# Side-chain replacements in a minibinder against a deaminase domain

The target is a CMP/dCMP-type deaminase domain-containing protein.

Target sequence: MDMTDQQQKNLITAALEGMKNAFTGTNKPEDMRFGAAVLTKKGNIYSSGQYYSDTYSLTLHAEQSALAHAAAHGEYDIVAIAITGNEPVGPNDSIYPCHMCKQLLWENHLRSKENTELILLNEKGKILEKLKLLDIINYPWPKG

Starting binder: GFEERARLLLGELKQVVDFYLSRGYSPEEVKEIVRQYAYRHTPYKEIAKKAFEEAIKYLESLQ

Modelled complex:
């Protein structure tokens, strides 16, 4: 499913708002922040930043939190996701969903049949890359 | 403290290395998975950097 230009703009804005609201524990300006927003099959947008834990494995990534946000409204079928953050990468390097978040998106694909569009943003909301989920999934499990 | 936090994250990263190698991922794929884990699970850059560098040494020692 193709987004309208307005849906894309709204999705990007929501991802940036998610990053602004990220919980980093100390909440200092120098803390790394991530934001994500999902567009559902119904056309609704849900966003979040990460939720930090001192027990690192319990930290919720921005993508995970945005998916959970949509689920809190009864919406589970995701057609697009925008991701932003200030992880130290090269000036032209995108911030990709981590392998754990890719697994969640793969399972969404199995359920929804959507080839989810990924919009990878720099921390200011500039689009660095647009991808389709099925083009970046390696070793899918379950296979379907 | 810093050392304790970096050691805790490193312990988790070693488990990530072991798991994905066991699933047939290449060392280069595992390196990126480990980098993402380190930099996404803590907002504190120096802890992420220290733990990641040590995790890469661990990965290399297994090759």
């Amino acid at each position: 499913m193709d987004m309208t230009d307005q849906q894309q703009k709204n999705l990007i804005t929501a991802a940036l708002e998610g990053m602004k609201n990220a919980f980093t524990g100390t909440n200092k300006p120098e803390d790394m922040r991530f934001g994500a927003a999902v567009l559902t099959k119904k056309g609704n947008i849900y966003s979040s930043g990460q939720y930090y834990s001192d027990t690192y494995s319990l930290t919720l990534h921005a993508e995970q939190s945005a998916l959970a946000h949509a689920a809190a409204h009864g919406e589970y079928d995701i057609v697009a996701i925008a991701i932003t953050g200030n992880e130290p990468v090269g000036p032209n390097d995108s911030i990709y969903p981590c392998h754990m978040c890719k697994q969640l998106l793969w399972e969404n694909h199995l359920r929804s049949k959507e080839n989810t569009e990924l919009i990878l943003l720099n921390e200011k909301g500039k689009i660095l890359e647009k991808l389709k989920l099925l083009d970046i999934i390696n070793y899918p499990w379950p296979k379907g | 403290g810093f050392e304790e936090r970096a050691r805790l994250l490193l312990g988790e990263l070693k488990q990530v290395v072991d798991f994905y190698l066991s699933r047939g991922y290449s060392p280069e794929e595992v390196k990126e998975i480990v980098r993402q884990y380190a930099y996404r699970h803590t907002p504190y850059k120096e802890i992420a950097k220290k733990a990641f560098e040590e995790a890469i040494k661990y990965l290399e020692s297994l090759q």

All structures here are predicted, and every change in binding is a computational model's assessment of them, not a measurement.

## Candidate 1

Q: What does isoleucine in place of the binder's Leu8 do?

A: It is predicted to be tolerated. Both side chains rest against target Tyr56 from helix 1, suggesting that either hydrophobic shape will serve. Binder Gln36 loses a hydrogen bond and binder Arg40 its salt bridge to target Glu63, at no evident cost. The starting design remains the parent, meaning the best design so far.

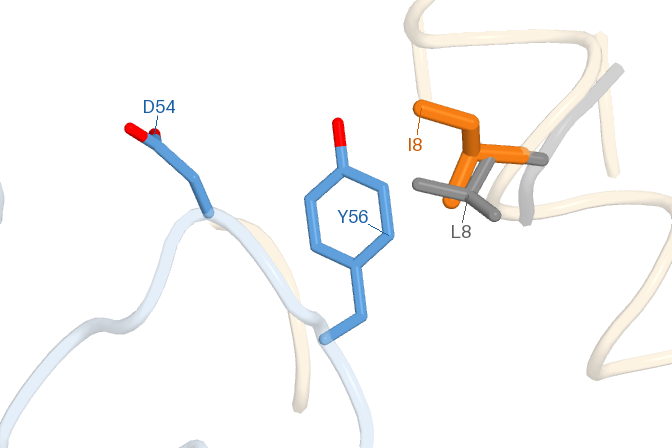
Isoleucine (orange) in place of Leu8 (gray), with target Asp54 and Tyr56 in blue. In every panel, a dashed line is a polar contact in that particular model; only those that persist from model to model count as bonds in the text.

## Candidate 2

Q: How does isoleucine fare in place of His41, on the binder's helix 2?

A: The modelled interaction gets much weaker. His41 nestles among target Tyr56, Ser57, His61 and Met100, hydrogen-bonding to His61 and, through its backbone, to target Thr59. The candidate cannot be placed reliably, perhaps because branched, nonpolar isoleucine supplies neither the flat ring nor its bonding nitrogens.

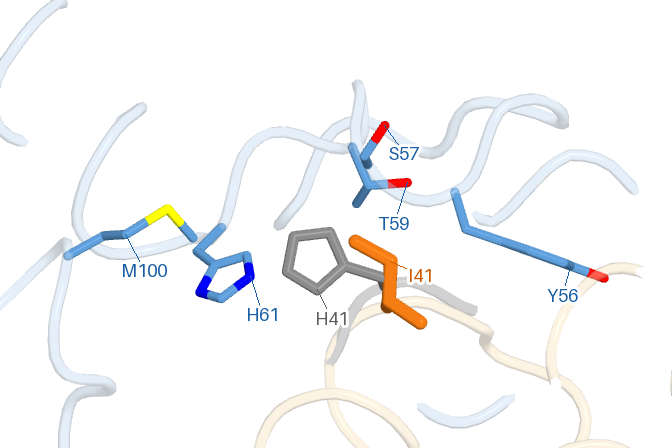
Isoleucine in place of His41, with target Tyr56, Ser57, Thr59, His61 and Met100.

## Candidate 3

Q: What about leucine in place of Tyr25, in the loop after the binder's helix 1?

A: The calculation disfavors it. Tyr25 lies against target His99 and Tyr139 and hydrogen-bonds to His99. Leucine lacks both the ring and the hydroxyl, a plausible cause, although its own position is uncertain.

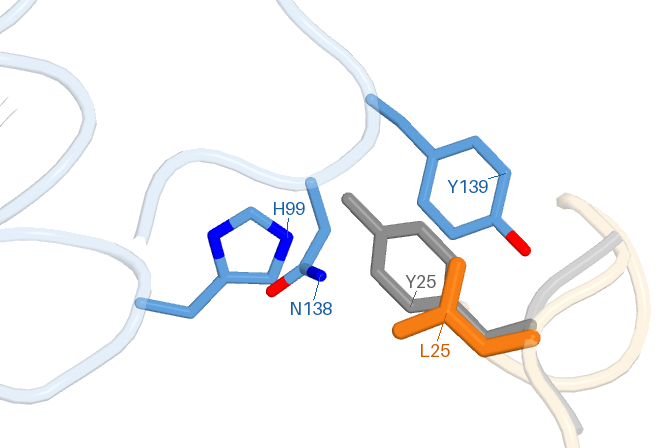
Leucine in place of Tyr25, with target His99, Asn138 and Tyr139.

## Candidate 4

Q: And leucine in place of Tyr44, in the binder's next loop?

A: Predicted binding stays about level, so the parent is kept. Tyr44 hydrogen-bonds to the backbone of target Thr24 and leans on target Thr26, Asp31 and Tyr52, whereas leucine only grazes this region. Packing against target Met100 and a hydrogen bond from binder Gln36 also disappear. Despite its contacts, this tyrosine seems to add little.

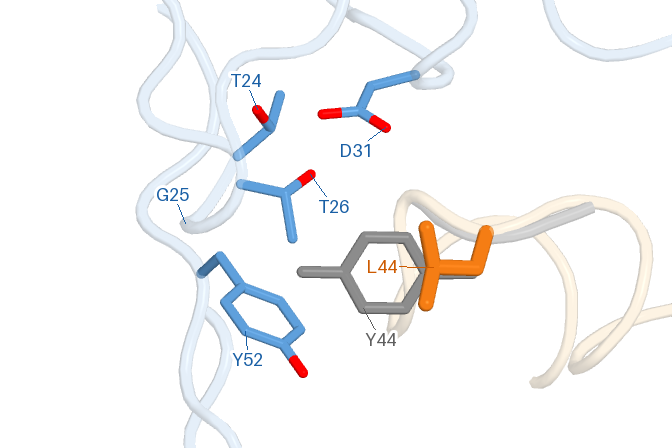
Leucine in place of Tyr44, with target Thr24, Thr26, Asp31 and Tyr52.

## Candidate 5

Q: What happens with glutamine in place of Ile33, on the binder's helix 2?

A: This is predicted to be damaging. Ile33 offers a nonpolar surface to target His99, and a flexible, polar amide may be a poor substitute. No dependable structure of the complex emerges to confirm that reading.

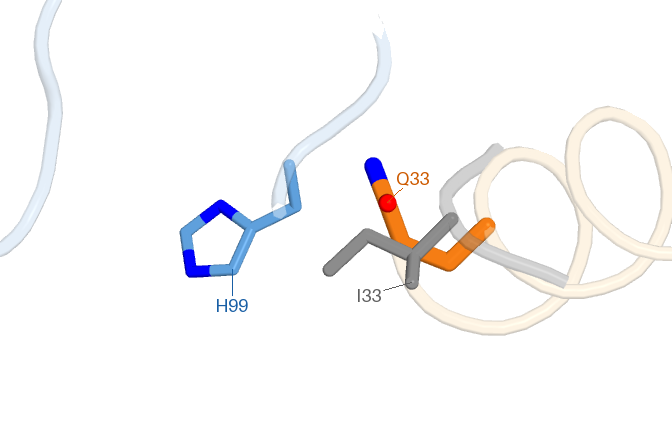
Glutamine in place of Ile33, with target His99.

## Candidate 6

Q: What comes of aspartate in place of the binder's Arg35?

A: The modelled interaction weakens. Arg35 reaches from helix 2 to form a salt bridge with target Glu87. The candidate's placement is unresolved, but reversing the charge probably turns attraction into repulsion.

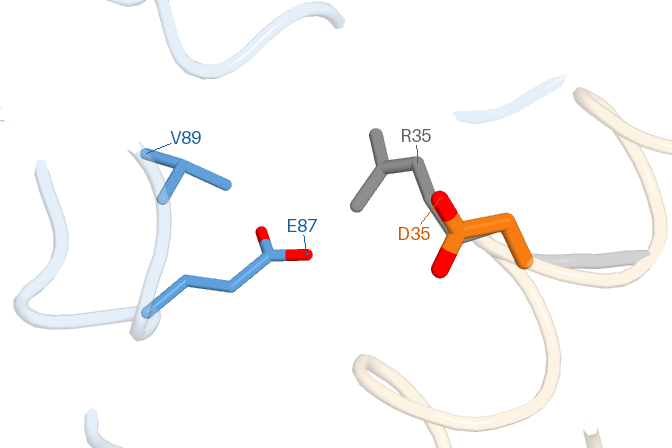
Aspartate in place of Arg35, with target Glu87 and Val89.

## Candidate 7

Q: How does phenylalanine do in place of the binder's Tyr25?

A: It is disfavored by the calculation, which finds no convincing bound arrangement. Phenylalanine keeps the ring and removes only the hydroxyl. Together with the leucine result, this suggests that the hydrogen bond to target His99 matters.

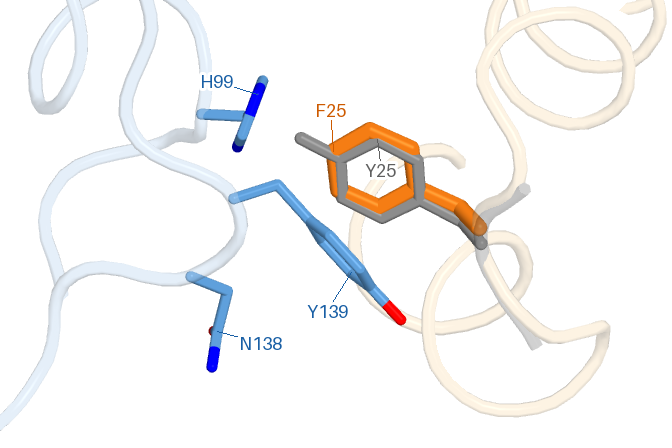
Phenylalanine in place of Tyr25, with target His99, Asn138 and Tyr139.

## Candidate 8

Q: What does glycine in place of Arg40 do on the binder's helix 2?

A: It is predicted to be severely damaging. Arg40 lies along target Phe34, His61 and Glu87, forms salt bridges with target Glu63 and Glu87, and hydrogen-bonds to the backbone of target Tyr96. Glycine leaves nothing to fill this acidic pocket and may also loosen the helix. The resulting complex is too uncertain to interpret.

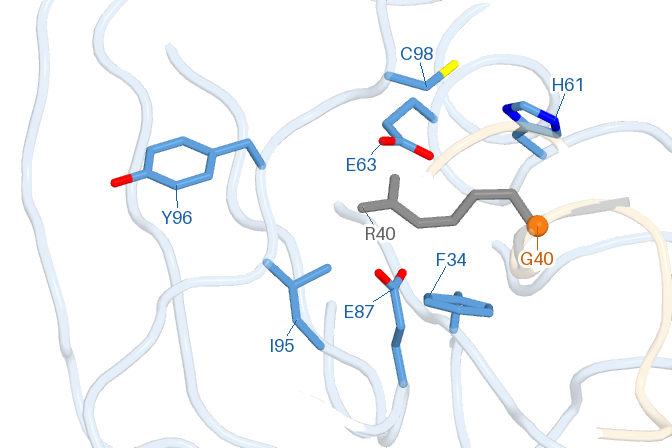
Glycine in place of Arg40, overlaid on the parent's pose, with target Phe34, His61, Glu63, Glu87 and Tyr96.

## Candidate 9

Q: What about lysine in place of Arg5, on the binder's helix 1?

A: The calculation is indifferent, and the parent stays. Arg5 hydrogen-bonds to target Tyr52 and forms a salt bridge with target Asp54, while lysine merely brushes target Asp54 and Tyr56. Those bonds appear dispensable, at least while the positive charge remains.

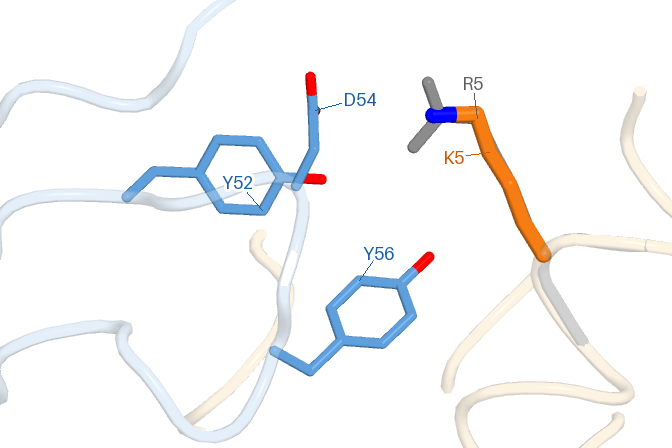
Lysine in place of Arg5, with target Tyr52, Asp54 and Tyr56.

## Candidate 10

Q: How does histidine fare in place of the binder's Arg40?

A: Modelled binding becomes far weaker, with no trustworthy docked position. Shorter than arginine and mostly uncharged, histidine is unlikely to reproduce its pairing with the target's glutamates.

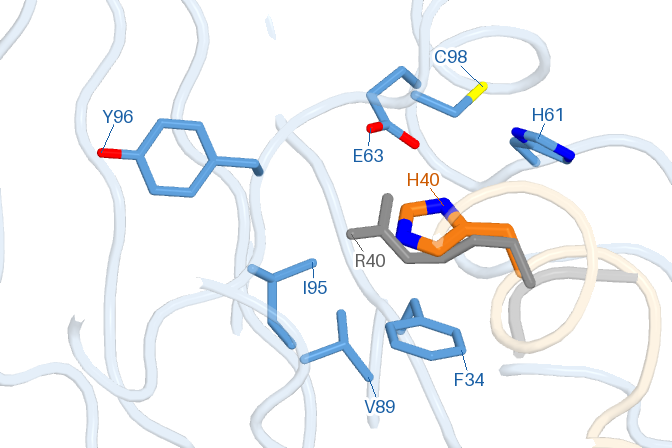
Histidine in place of Arg40, with target Phe34, His61, Glu63 and Tyr96.

## Candidate 11

Q: And glutamate in place of the binder's Arg40?

A: The calculation strongly disfavors it. The new contacts cannot be established, but a negative charge would presumably be repelled by target Glu63 and Glu87, arginine's salt-bridge partners.

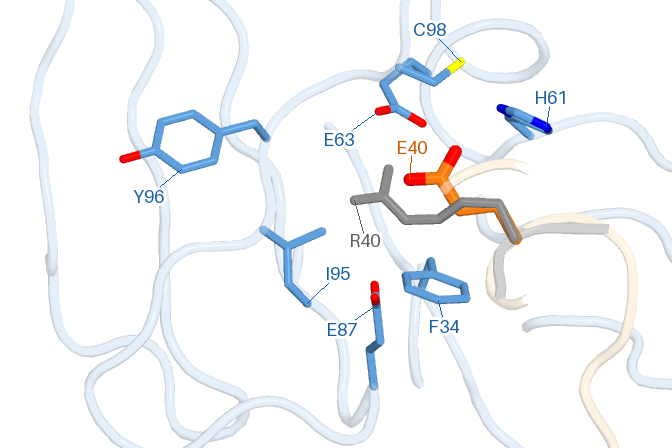
Glutamate in place of Arg40, with target Phe34, His61, Glu63 and Glu87.

## Candidate 12

Q: What happens with tyrosine in place of Gln36, on the binder's helix 2?

A: The modelled interaction gets weaker. Gln36 sits against target Cys98 and hydrogen-bonds to the backbone of target His99. A bulky ring may not fit where the slim amide does, though the new geometry is in doubt.

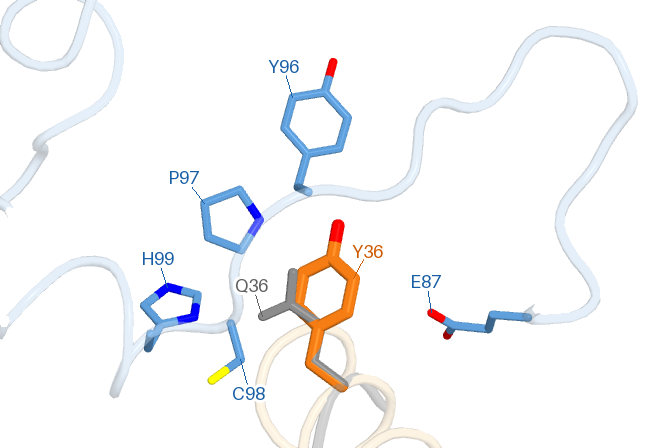
Tyrosine in place of Gln36, with target Glu87, Tyr96, Cys98 and His99.

## Candidate 13

Q: What does leucine in place of Ile47 do on the binder's helix 3?

A: Predicted binding hardly moves, and the replacement is not kept. Either residue only skims target Tyr56, so its branching probably matters little. Elsewhere, binder Arg5 gains a backbone hydrogen bond to that tyrosine, and binder Arg40 loses its salt bridge with target Glu63.

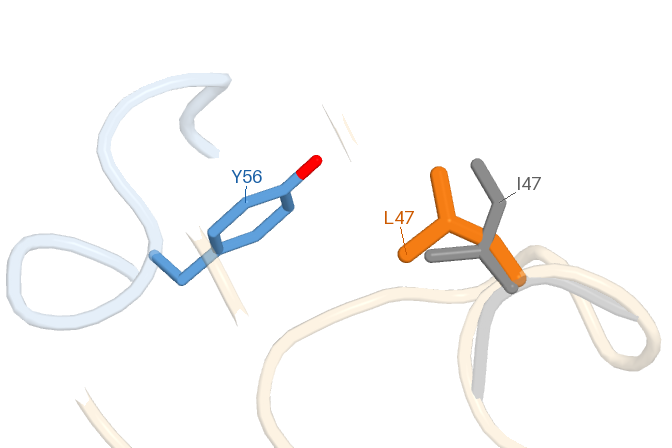
Leucine in place of Ile47, with target Tyr56.

## Candidate 14

Q: What comes of tryptophan in place of the binder's Arg40?

A: It is predicted to be highly damaging, and no reliable complex results. Tryptophan is large but rigid and neutral, so bulk alone apparently cannot stand in for arginine's reach and charge beside target Glu63 and Glu87.

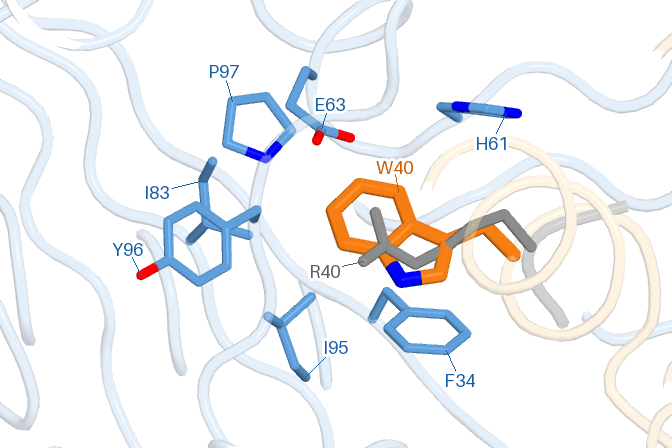
Tryptophan in place of Arg40, with target Phe34, His61, Glu63 and Tyr96.

## Candidate 15

Q: How does tyrosine fare in place of Glu29, on the binder's helix 2?

A: The modelled interaction gets much stronger, and this candidate becomes the parent. Glu29 touches and hydrogen-bonds to target Tyr139. Tyrosine spreads across target His99, Asn138 and Tyr139 and hydrogen-bonds to target His99 and Lys102, while the backbone of binder Ser26 picks up a hydrogen bond to Tyr139. This broader network probably explains the gain, which comes even though binder Arg40 loses its salt bridge to target Glu63.

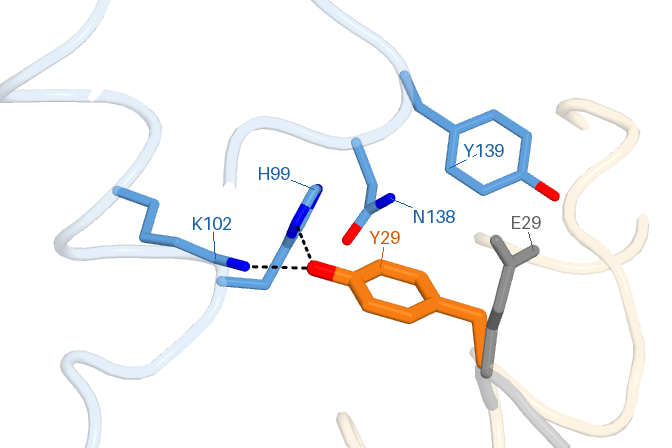
Tyrosine in place of Glu29, with target His99, Lys102, Asn138 and Tyr139.

## Candidate 16

Q: What about aspartate in place of the binder's Arg5?

A: The calculation disfavors it relative to the new parent. The bonds to target Tyr52 and Asp54 vanish, leaving a glancing contact with target Tyr56. Lysine gives up the same bonds without penalty, so the likelier problem is a negative charge near Asp54.

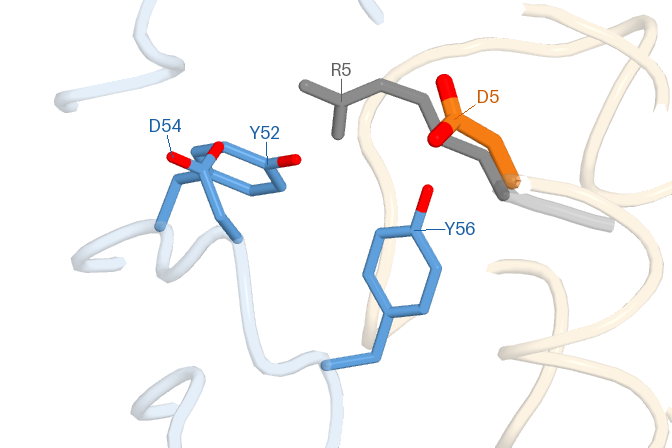
Aspartate in place of Arg5, with target Tyr52, Asp54 and Tyr56.

## Candidate 17

Q: And aspartate in place of the binder's Tyr44?

A: This is predicted to be advantageous, and it joins Tyr29 in the parent. The tyrosine's contacts with target Thr24, Thr26, Asp31 and Tyr52 are gone, and aspartate just grazes target Met32. The contacts do not explain the improvement.

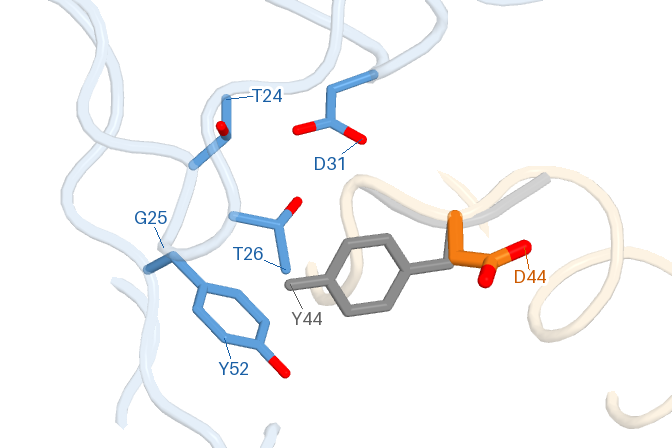
Aspartate in place of Tyr44, with target Thr24, Thr26, Asp31 and Tyr52.

## Candidate 18

Q: What happens with valine in place of Ala6, on the binder's helix 1?

A: Modelled binding is essentially unchanged, so the parent stays. Neither residue makes lasting contact with the target, which is probably why. Binder Glu12 loses a hydrogen bond to the backbone of target Tyr56, with no apparent effect.

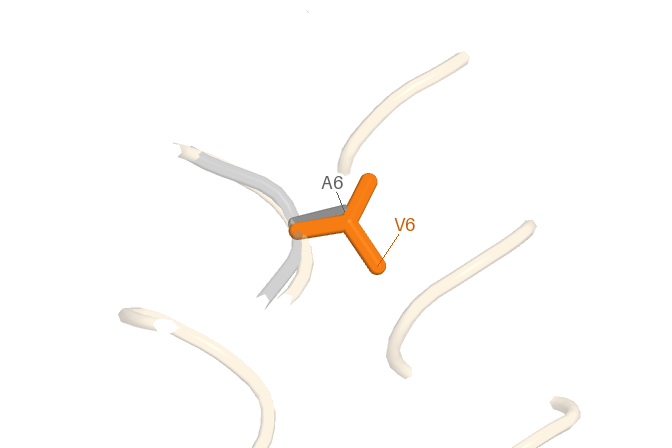
Valine in place of Ala6, with no target residue near enough to show.

## Candidate 19

Q: How does methionine do in place of Ile56, on the binder's helix 3?

A: It is predicted to be tolerated, with no gain, and is not carried forward. Neither side chain engages the target consistently, so one hydrophobic residue may serve as well as another. Binder Leu8 loses its packing against target Tyr56, seemingly at little cost.

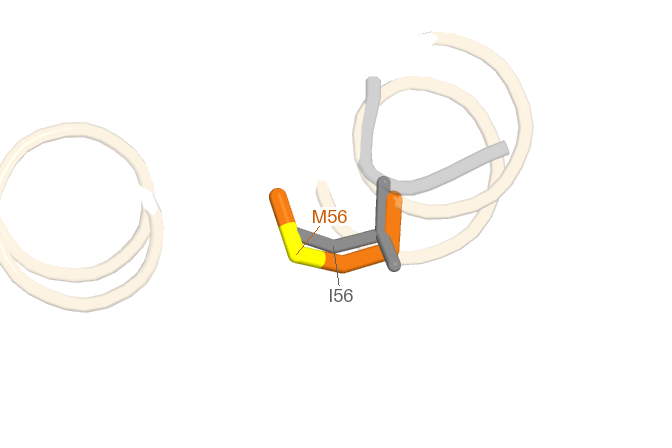
Methionine in place of Ile56, with no target residue close enough to appear.

## The resulting design

The best design is candidate 17, with tyrosine in place of Glu29 and aspartate in place of Tyr44. The calculation strongly favors it over the starting binder, and its interface is predicted with confidence.

Final binder: GFEERARLLLGELKQVVDFYLSRGYSPEYVKEIVRQYAYRHTPDKEIAKKAFEEAIKYLESLQ

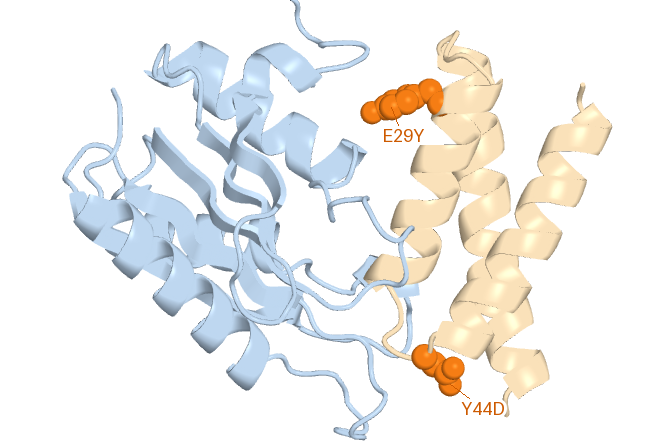
The whole final complex, with the target pale blue, the binder pale orange, and binder Tyr29 and Asp44 as orange spheres.

## What this target wants from a binder

The predictions favor an interface anchored on the binder's helix 2. Arg40 supplies a long, positive side chain for the acidic pocket around target Glu87, and His41 a hydrogen-bonding ring beside target His61. Every replacement tried at these two positions sharply weakens modelled binding.

Around target His99, the calculation prefers tyrosines at binder positions 25 and 29, nonpolar isoleucine at 33 and a slim glutamine at 36. Tyr29, combining ring packing with hydrogen bonds, brings the largest predicted gain. Removing the hydroxyl at 25, adding polarity at 33 and introducing a bulky ring at 36 are all disfavored.

The predictions also argue against negative charges at binder positions 5, 35 and 40, which face acidic target residues; at position 5, either arginine or lysine serves. At binder position 44, aspartate is favored over tyrosine despite touching the target less. The conservative replacements at binder positions 6, 8, 47 and 56 make little predicted difference.